# Reshaping a minibinder for V-type ATP synthase subunit F

The target is V-type ATP synthase subunit F from Thermoproteota.

Target sequence: MPASGSQYNTIFKSIWLRGLSRDHSLSEKRIAVIADEYVATAFKIIGVESYVVKNAGEAALKLRELLKREDIGIIFVASEFFDSKEVEDIVKLAKREKPEILVSKLPTPRNPGKPIDMRKKLLQALGIG

Starting minibinder: EENRFPIEALAVASYFSGFSPEEIVKIKRRAKGKSPEKLERVFEILVSSRSPFSYEEVQEMLD

In silico complex, binder last:
Amino acid sequence: MPASGSQYNTIFKSIWLRGLSRDHSLSEKRIAVIADEYVATAFKIIGVESYVVKNAGEAALKLRELLKREDIGIIFVASEFFDSKEVEDIVKLAKREKPEILVSKLPTPRNPGKPIDMRKKLLQALGIG
Amino acid sequence: EENRFPIEALAVASYFSGFSPEEIVKIKRRAKGKSPEKLERVFEILVSSRSPFSYEEVQEMLD
């Protein structure tokens, strides 16, 4: 069963309010995305900093790297990697050592009523193979 | 650089609302120069509604 949109709307509203209501310094922070090639490419087109990873180990390494950045306020990690032990351990560490950076699960779009080949469309738009 | 976070957050919310990357690029373009308070308002509407909005409706919210 696909997840409804209402549950991530609540999560995103909470994230937005934290980012906007903290202070003006957070208005200059960035959002970064860690995902597979398909999703990461979509976010590159949108103009959101994103990184392609192939497995949970790569996601964990990239997450650890991004947590050292001082210009990032939110890091989204695609759900298939976020639910891994490797990433879970780093998220727990981040909550303790970098509470100013929110690391959140990136819901994968599971829309059963719309068969979208997002990878093909994005690759055509970018002109790359 | 100014308002980068509100604009990026709006783009992410738009992605999860089902807009295409091409539509989101145009939404971001219209959102540039708007106040952070307006962008927050549009974001709240997008993430709070159970019904999808059309691209044209989002553009009108940004006006």

Every structure and outcome described here comes from computational prediction, and none has been measured.

## Round 1: Phe43Leu

With Phe43Leu, the binder ranks far lower than the starting design, which remains the working design. Binder Phe43, on helix 3, lies against the target's Phe12 and Trp16. The leucine variant cannot be placed reliably, so its contacts are unknown, but a smaller aliphatic side chain probably cannot cover that aromatic pair as a ring does.

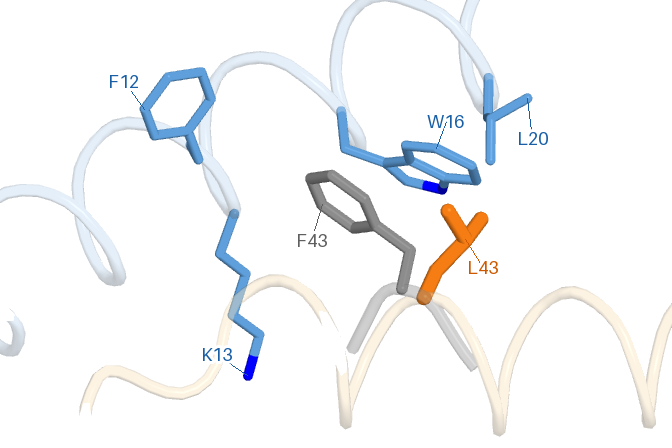
Phe43Leu overlaid on the earlier pose, with the old side chain gray, the new one orange, and target Phe12, Lys13, Trp16 and Leu20 blue. Throughout, dashed lines are the polar contacts of just the one model drawn; a bond that most other predictions lack is treated as absent in the text.

## Round 2: Ser51Glu

Ser51Glu ranks higher and becomes the working design. The serine, in a binder loop, has no consistent partner, while the glutamate just grazes target Arg110. Attraction between opposite charges may help, although so faint a contact is a thin explanation.

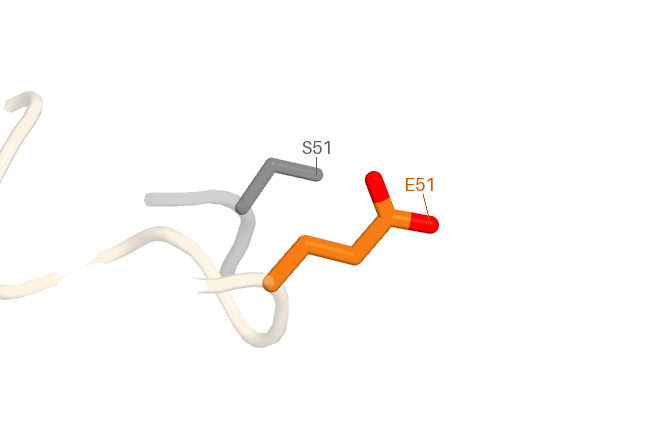
Ser51Glu, with no target residue near enough to draw.

## Round 3: Val12Ile

Val12Ile ranks lower, so valine stays. From helix 1, the valine rests against target Ile31 and Phe76; isoleucine keeps both and also reaches target Phe43. However, the binder shifts: its Tyr15 leaves target Pro109, and its Phe16 and Ser49 lose backbone hydrogen bonds to target Arg110. The extra methyl group seems to cost more elsewhere than it gains locally.

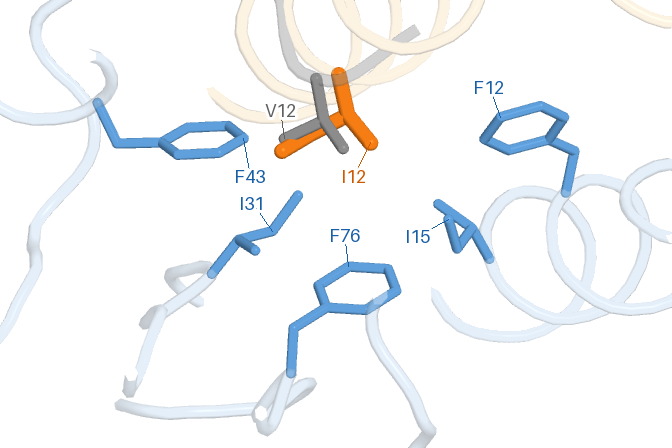
Val12Ile among target Phe12, Ile15, Ile31, Phe43 and Phe76.

## Round 4: Glu2Ala/Phe16Met/Glu40Arg

Together, Glu2Ala/Phe16Met/Glu40Arg rank higher, and all three are carried forward. Binder Ala2 brushes target Ser27, where the glutamate had no lasting contact. On helix 1, flexible Met16 keeps target Pro107 and adds Met118, giving up Tyr8, Phe12 and a backbone hydrogen bond with Arg110.

On helix 3, Arg40 stays against target Trp16 and Leu20 but hydrogen-bonds to the Leu20 backbone instead of Trp16. As the binder moves, its Pro6 and Phe43 meet target Leu20, and its Pro52 meets target Ile116. No single substitution can take the credit.

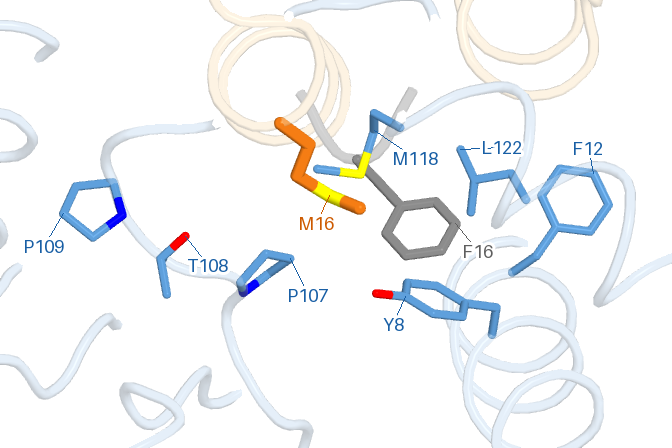
Phe16Met with target residues including Tyr8, Phe12, Pro107 and Met118.

## Round 5: Glu8Asp

The design ranks higher again with Glu8Asp, which is kept. On helix 1, the glutamate touches target Ile31 and Val48 and hydrogen-bonds to the Ile31 backbone. Aspartate keeps both neighbours without that bond, and other contacts disappear too, including a backbone hydrogen bond between binder Phe5 and target Ser27. The shorter acid may fit more easily, but the contacts do not explain the gain.

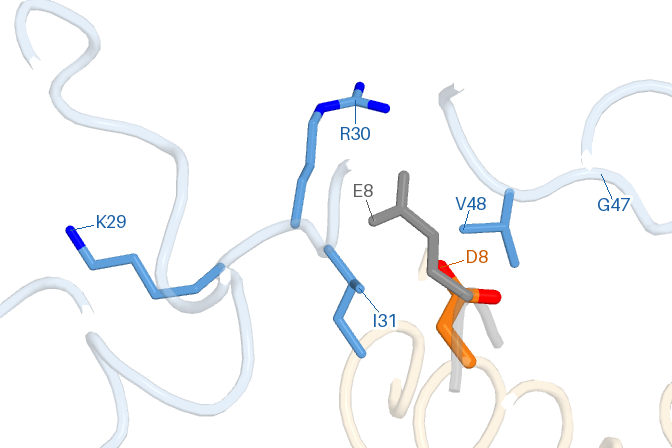
Glu8Asp beside target Lys29, Arg30, Ile31, Gly47 and Val48.

## Round 6: Tyr15Phe

Tyr15Phe leaves the ranking about the same and is not adopted. The tyrosine on helix 1 lies against target Phe43 and Pro109. Without the hydroxyl, the binder resettles and the ring exchanges target Pro109 for Val39, apparently an even trade of nonpolar partners.

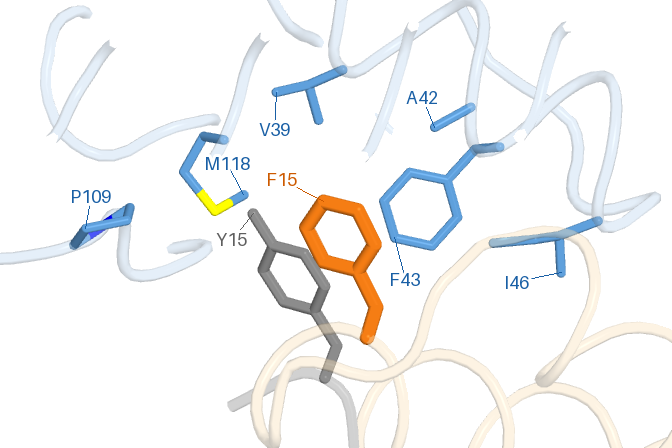
Tyr15Phe with target residues including Val39, Phe43 and Pro109.

## Round 7: Ser17Gln

Ser17Gln ranks roughly level with the working design, which keeps its serine. This helix 1 residue only skims target Arg110, and the longer glutamine finds no regular partner. Binder Val25 picks up target Ile46, with no evident benefit.

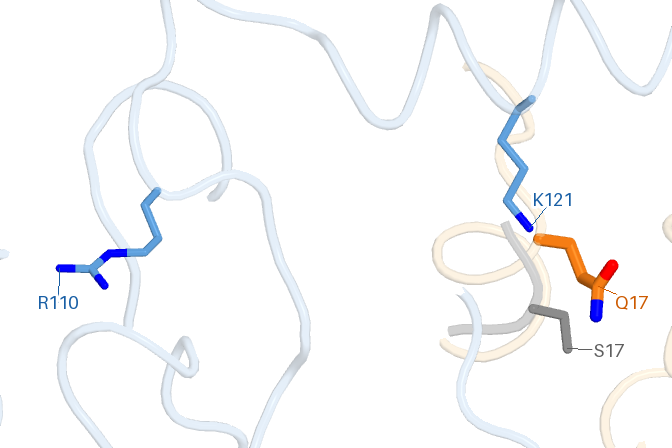
Ser17Gln near target Arg110 and Lys121.

## Round 8: Phe5Leu/Ala9Leu

Phe5Leu/Ala9Leu ranks higher, and both substitutions join the working design. Binder Leu5 retains the ring's contacts with target Ser27, Lys29, Ile31 and Ile74 and forms a backbone hydrogen bond with Ser27. One turn along helix 1, Ala9 hardly reached target Ile31, whereas Leu9 engages it along with Trp16 and Phe76.

In the adjusted pose, binder Arg4 hydrogen-bonds to the backbones of target Ser27 and Glu28. Moving bulk along the helix plausibly fills a hydrophobic gap and lets the N-terminal end settle, though the two effects are not separated.

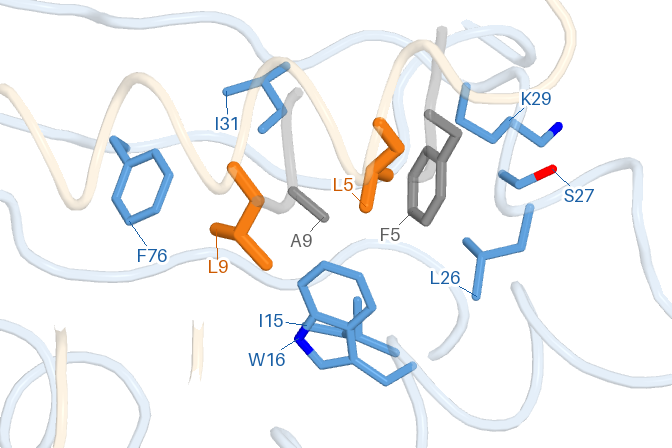
Phe5Leu/Ala9Leu with target residues including Trp16, Ser27, Ile31 and Phe76.

## Round 9: Glu1Gln/Lys28Phe/Arg40Leu

The Glu1Gln/Lys28Phe/Arg40Leu variant ranks far lower and is discarded. In the working design, Glu1 lightly touches target Ser27 and Glu28, Arg40 leans on target Trp16, and Lys28 on helix 2 hydrogen-bonds to the backbones of target Ile46 and Gly47. Phenylalanine's side chain cannot donate those bonds, making it a reasonable suspect. But the variant has no trustworthy placement, and either companion substitution could contribute.

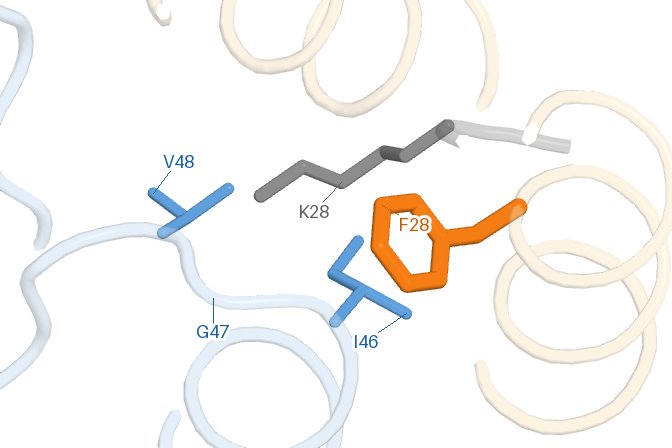
Lys28Phe beside target Ile46, Gly47 and Val48.

## Round 10: Leu9Met/Ala13Leu/Val25Leu

Leu9Met/Ala13Leu/Val25Leu ranks lower, leaving the working design unchanged. Binder Met9 keeps target Ile31 and Phe76 but trades Trp16 for Phe12 and Ile15. Binder Leu13 also meets target Phe12, where alanine only grazed Leu122, and binder Leu25 simply inherits valine's contact with target Ile46.

The binder shifts, pulling its Arg4 off target Glu28 and its Pro21 off target Ala42 and Ile45. Added bulk may be displacing it, though the responsible position is unclear.

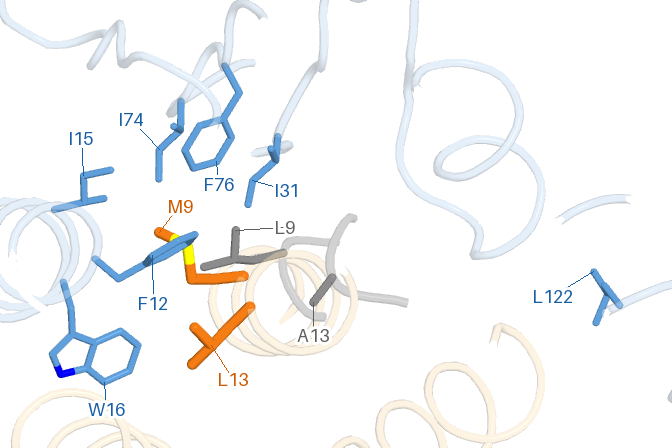
Leu9Met/Ala13Leu with target residues including Phe12, Ile15, Trp16 and Leu122.

## Round 11: Val12Ile/Tyr15Phe/Arg29Glu

Combining Val12Ile/Tyr15Phe/Arg29Glu gives a design that ranks lower and is set aside. Binder Ile12 adds target Phe12 to Phe43 and Phe76, binder Phe15 loses target Pro109, and position 29 on helix 2 has no stable contact with either charge. The pose changes, breaking hydrogen bonds from binder Arg4 to target Ser27 and from binder Lys28 to target Gly47. This echoes Val12Ile alone, although the other changes may matter.

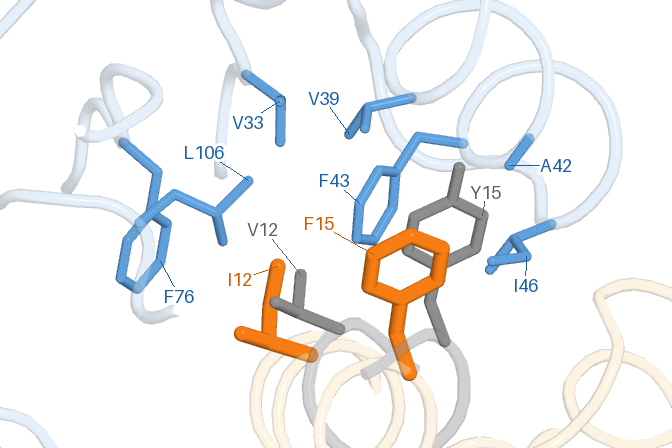
Val12Ile/Tyr15Phe with target residues including Val39, Ala42, Phe43 and Phe76.

## Round 12: Pro21Gly/Phe43Tyr

With Pro21Gly/Phe43Tyr the design ranks lower, and neither is retained. Pro21 on helix 2 covers target Ala42, Ile45 and Ile46, while glycine scarcely reaches Ile46. Binder Tyr43 stays against target Phe12 and Trp16 and adds a hydrogen bond to the Phe12 backbone.

As the binder repositions, its Met16 leaves target Met118 and its Leu46 loses a backbone hydrogen bond to target Arg119. Losing proline's surface and rigidity could explain the result, but so could accommodating the hydroxyl.

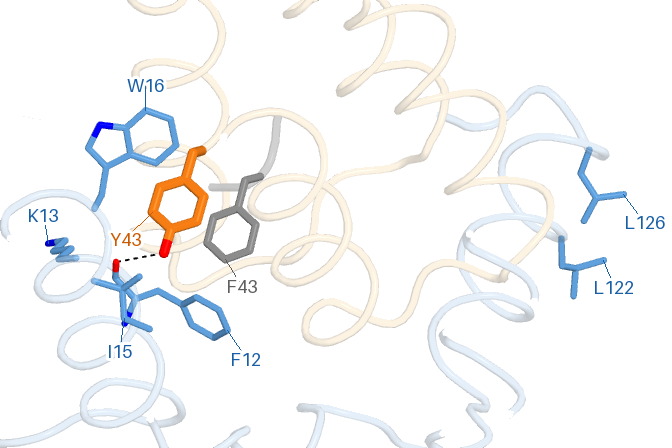
Phe43Tyr with target residues including Phe12, Lys13, Ile15 and Trp16.

## Round 13: Asp8Leu

Asp8Leu ranks far lower, so aspartate remains. The acid touches target Ile31 and Val48, whereas leucine keeps only Ile31. The binder slides, gaining hydrophobic contacts through Leu5 and Leu9 but separating its Arg4, Val12 and Tyr15 from target Glu28, Phe43 and Ala42, respectively. Given that aspartate also outranks glutamate, this position appears to prefer a short acid, perhaps because target Lys29 and Arg30 are nearby.

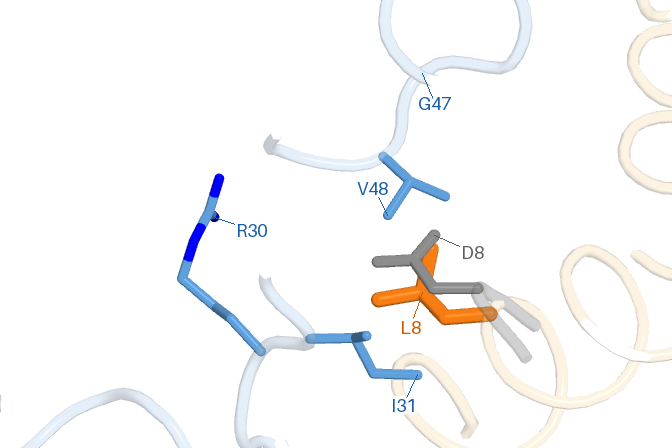
Asp8Leu next to target Arg30, Ile31, Gly47 and Val48.

## Round 14: Leu5Phe/Pro6Phe

The pair Leu5Phe/Pro6Phe ranks lower and is dropped. Binder Phe5 exchanges target Lys29 for Leu26 and loses the backbone hydrogen bond with Ser27. Binder Phe6 keeps target Ser27 but meets Leu20 in place of Trp16. Binder Arg4 also loses its hydrogen bonds to target Ser27 and Glu28, suggesting that the adjacent rings push the start of helix 1 out of register.

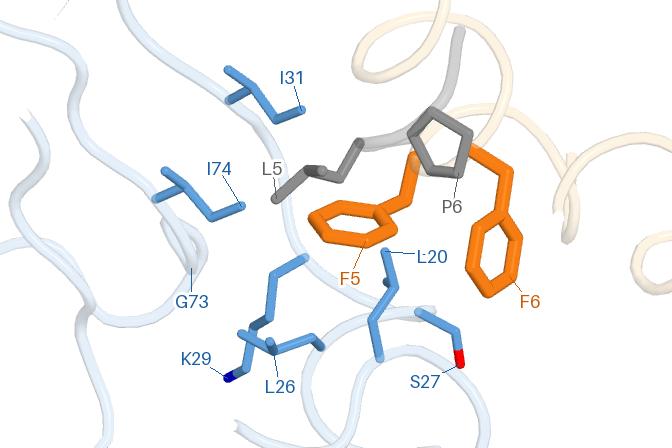
Leu5Phe/Pro6Phe with target residues including Leu20, Leu26, Ser27 and Ile74.

## Round 15: Tyr15Phe

Tried alone on the current working design, Tyr15Phe again ranks about the same, and tyrosine stays. The tyrosine now touches target Val39, Ala42, Phe43 and Pro109, of which phenylalanine retains Val39 and Phe43. The ring seems to do the useful work, with little owed to the hydroxyl.

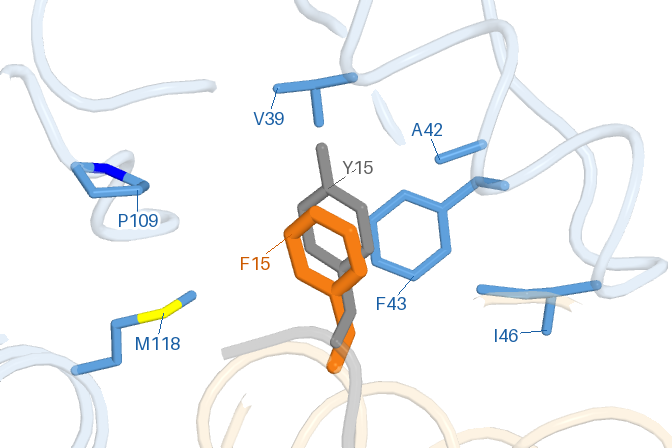
Tyr15Phe among target Val39, Ala42, Phe43, Ile46, Pro109 and Met118.

## Round 16: Val12Ile/Arg50Pro

Val12Ile/Arg50Pro makes no clear difference to the ranking and is not carried forward. Binder Ile12 keeps target Phe43 and Phe76 and adds Leu122. In the binder loop, Arg50 rests on target Ile116, while proline only brushes Ile116 and Arg119. Isoleucine is tolerated here, but whether the substitutions are each neutral or cancel out is unresolved.

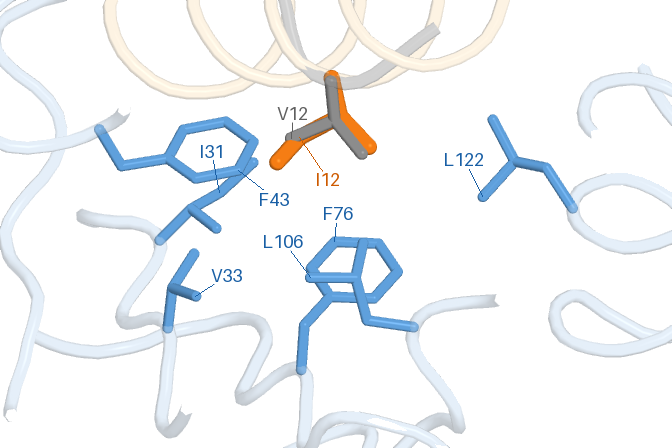
Val12Ile with target residues including Phe43, Phe76 and Leu122.

## Round 17: Val47Ile

The ranking is essentially unchanged by Val47Ile, so valine is retained. On helix 3 it contacts target Leu123, whereas isoleucine makes only glancing contact with target Arg119. Binder Arg4 also loses its packing against target Glu28, so neither lost contact looks essential.

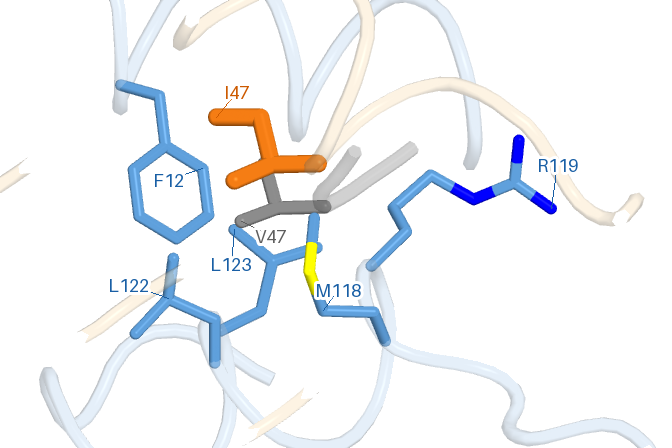
Val47Ile near target Phe12, Met118, Arg119, Leu122 and Leu123.

## Round 18: Arg4Ile

Arg4Ile ranks far lower and is rejected. Despite lying near the like charge of target Arg30, binder Arg4 nestles against it and Glu28 and hydrogen-bonds to the target backbone at Ser27 and Glu28. Isoleucine instead finds target Ile31, Gly73 and Ile74.

Binder Leu5 leaves target Ser27 and Ile31, and both it and binder Asn3 form backbone hydrogen bonds with target Lys29. The new hydrophobic side chain appears to compete for Leu5's place, changing the register of the helix.

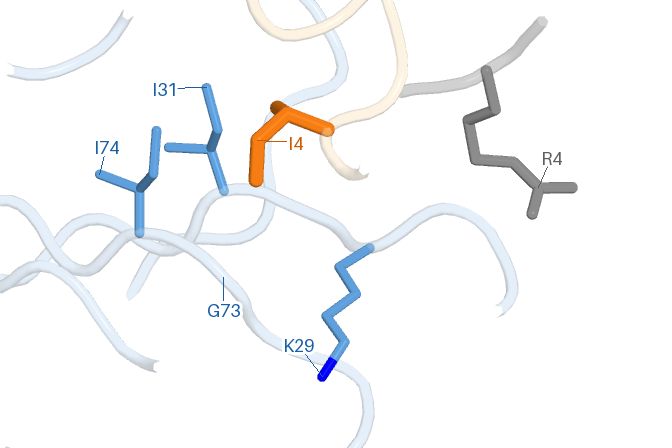
Arg4Ile, with the earlier binder overlaid on the new pose, beside target Lys29, Ile31, Gly73 and Ile74.

## The resulting design

The best design is the one from round 8, carrying Glu2Ala/Phe5Leu/Glu8Asp/Ala9Leu/Phe16Met/Glu40Arg/Ser51Glu. It ranks far higher than the start, and its interface is predicted with confidence.

Final sequence: EANRLPIDLLAVASYMSGFSPEEIVKIKRRAKGKSPEKLRRVFEILVSSREPFSYEEVQEMLD

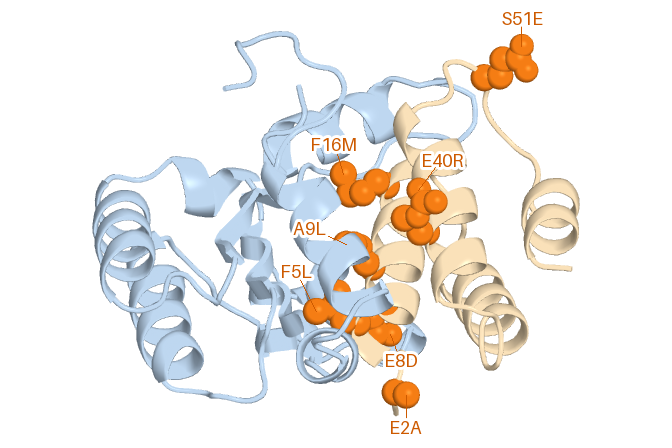
The whole final complex, with the target pale blue, the binder pale orange and side chains that differ from the start as orange spheres.

## What this target wants from a binder

The predictions favor a helix 1 with moderately sized hydrophobic side chains. Binder Leu5, Leu9 and Val12 cover target Trp16, Ile31, Phe43, Ile74 and Phe76, while binder Met16 reaches target Leu106, Pro107, Met118 and Leu122. The leucines and methionine are supported only as parts of combinations. Binder position 15 accepts either tyrosine or phenylalanine.

Single substitutions give the firmest preferences: arginine over isoleucine at binder position 4, beside the target's Ser27 and Glu28 backbone; a short acid at position 8; and phenylalanine over leucine at position 43, against target Phe12 and Trp16. Glutamate is also favored at binder position 51, whose backbone ends up hydrogen-bonded to target Arg119. Less directly, the predictions support keeping binder Pro21 and Lys28 around target Ile46, and binder Arg40 against target Trp16.

They disfavor hydrophobic replacements at binder positions 4 and 8, and further bulk along the contact face of helix 1. Such variants often gain nonpolar contacts yet rank lower, apparently because they move the binder away from the hydrogen bonds and packing it already has.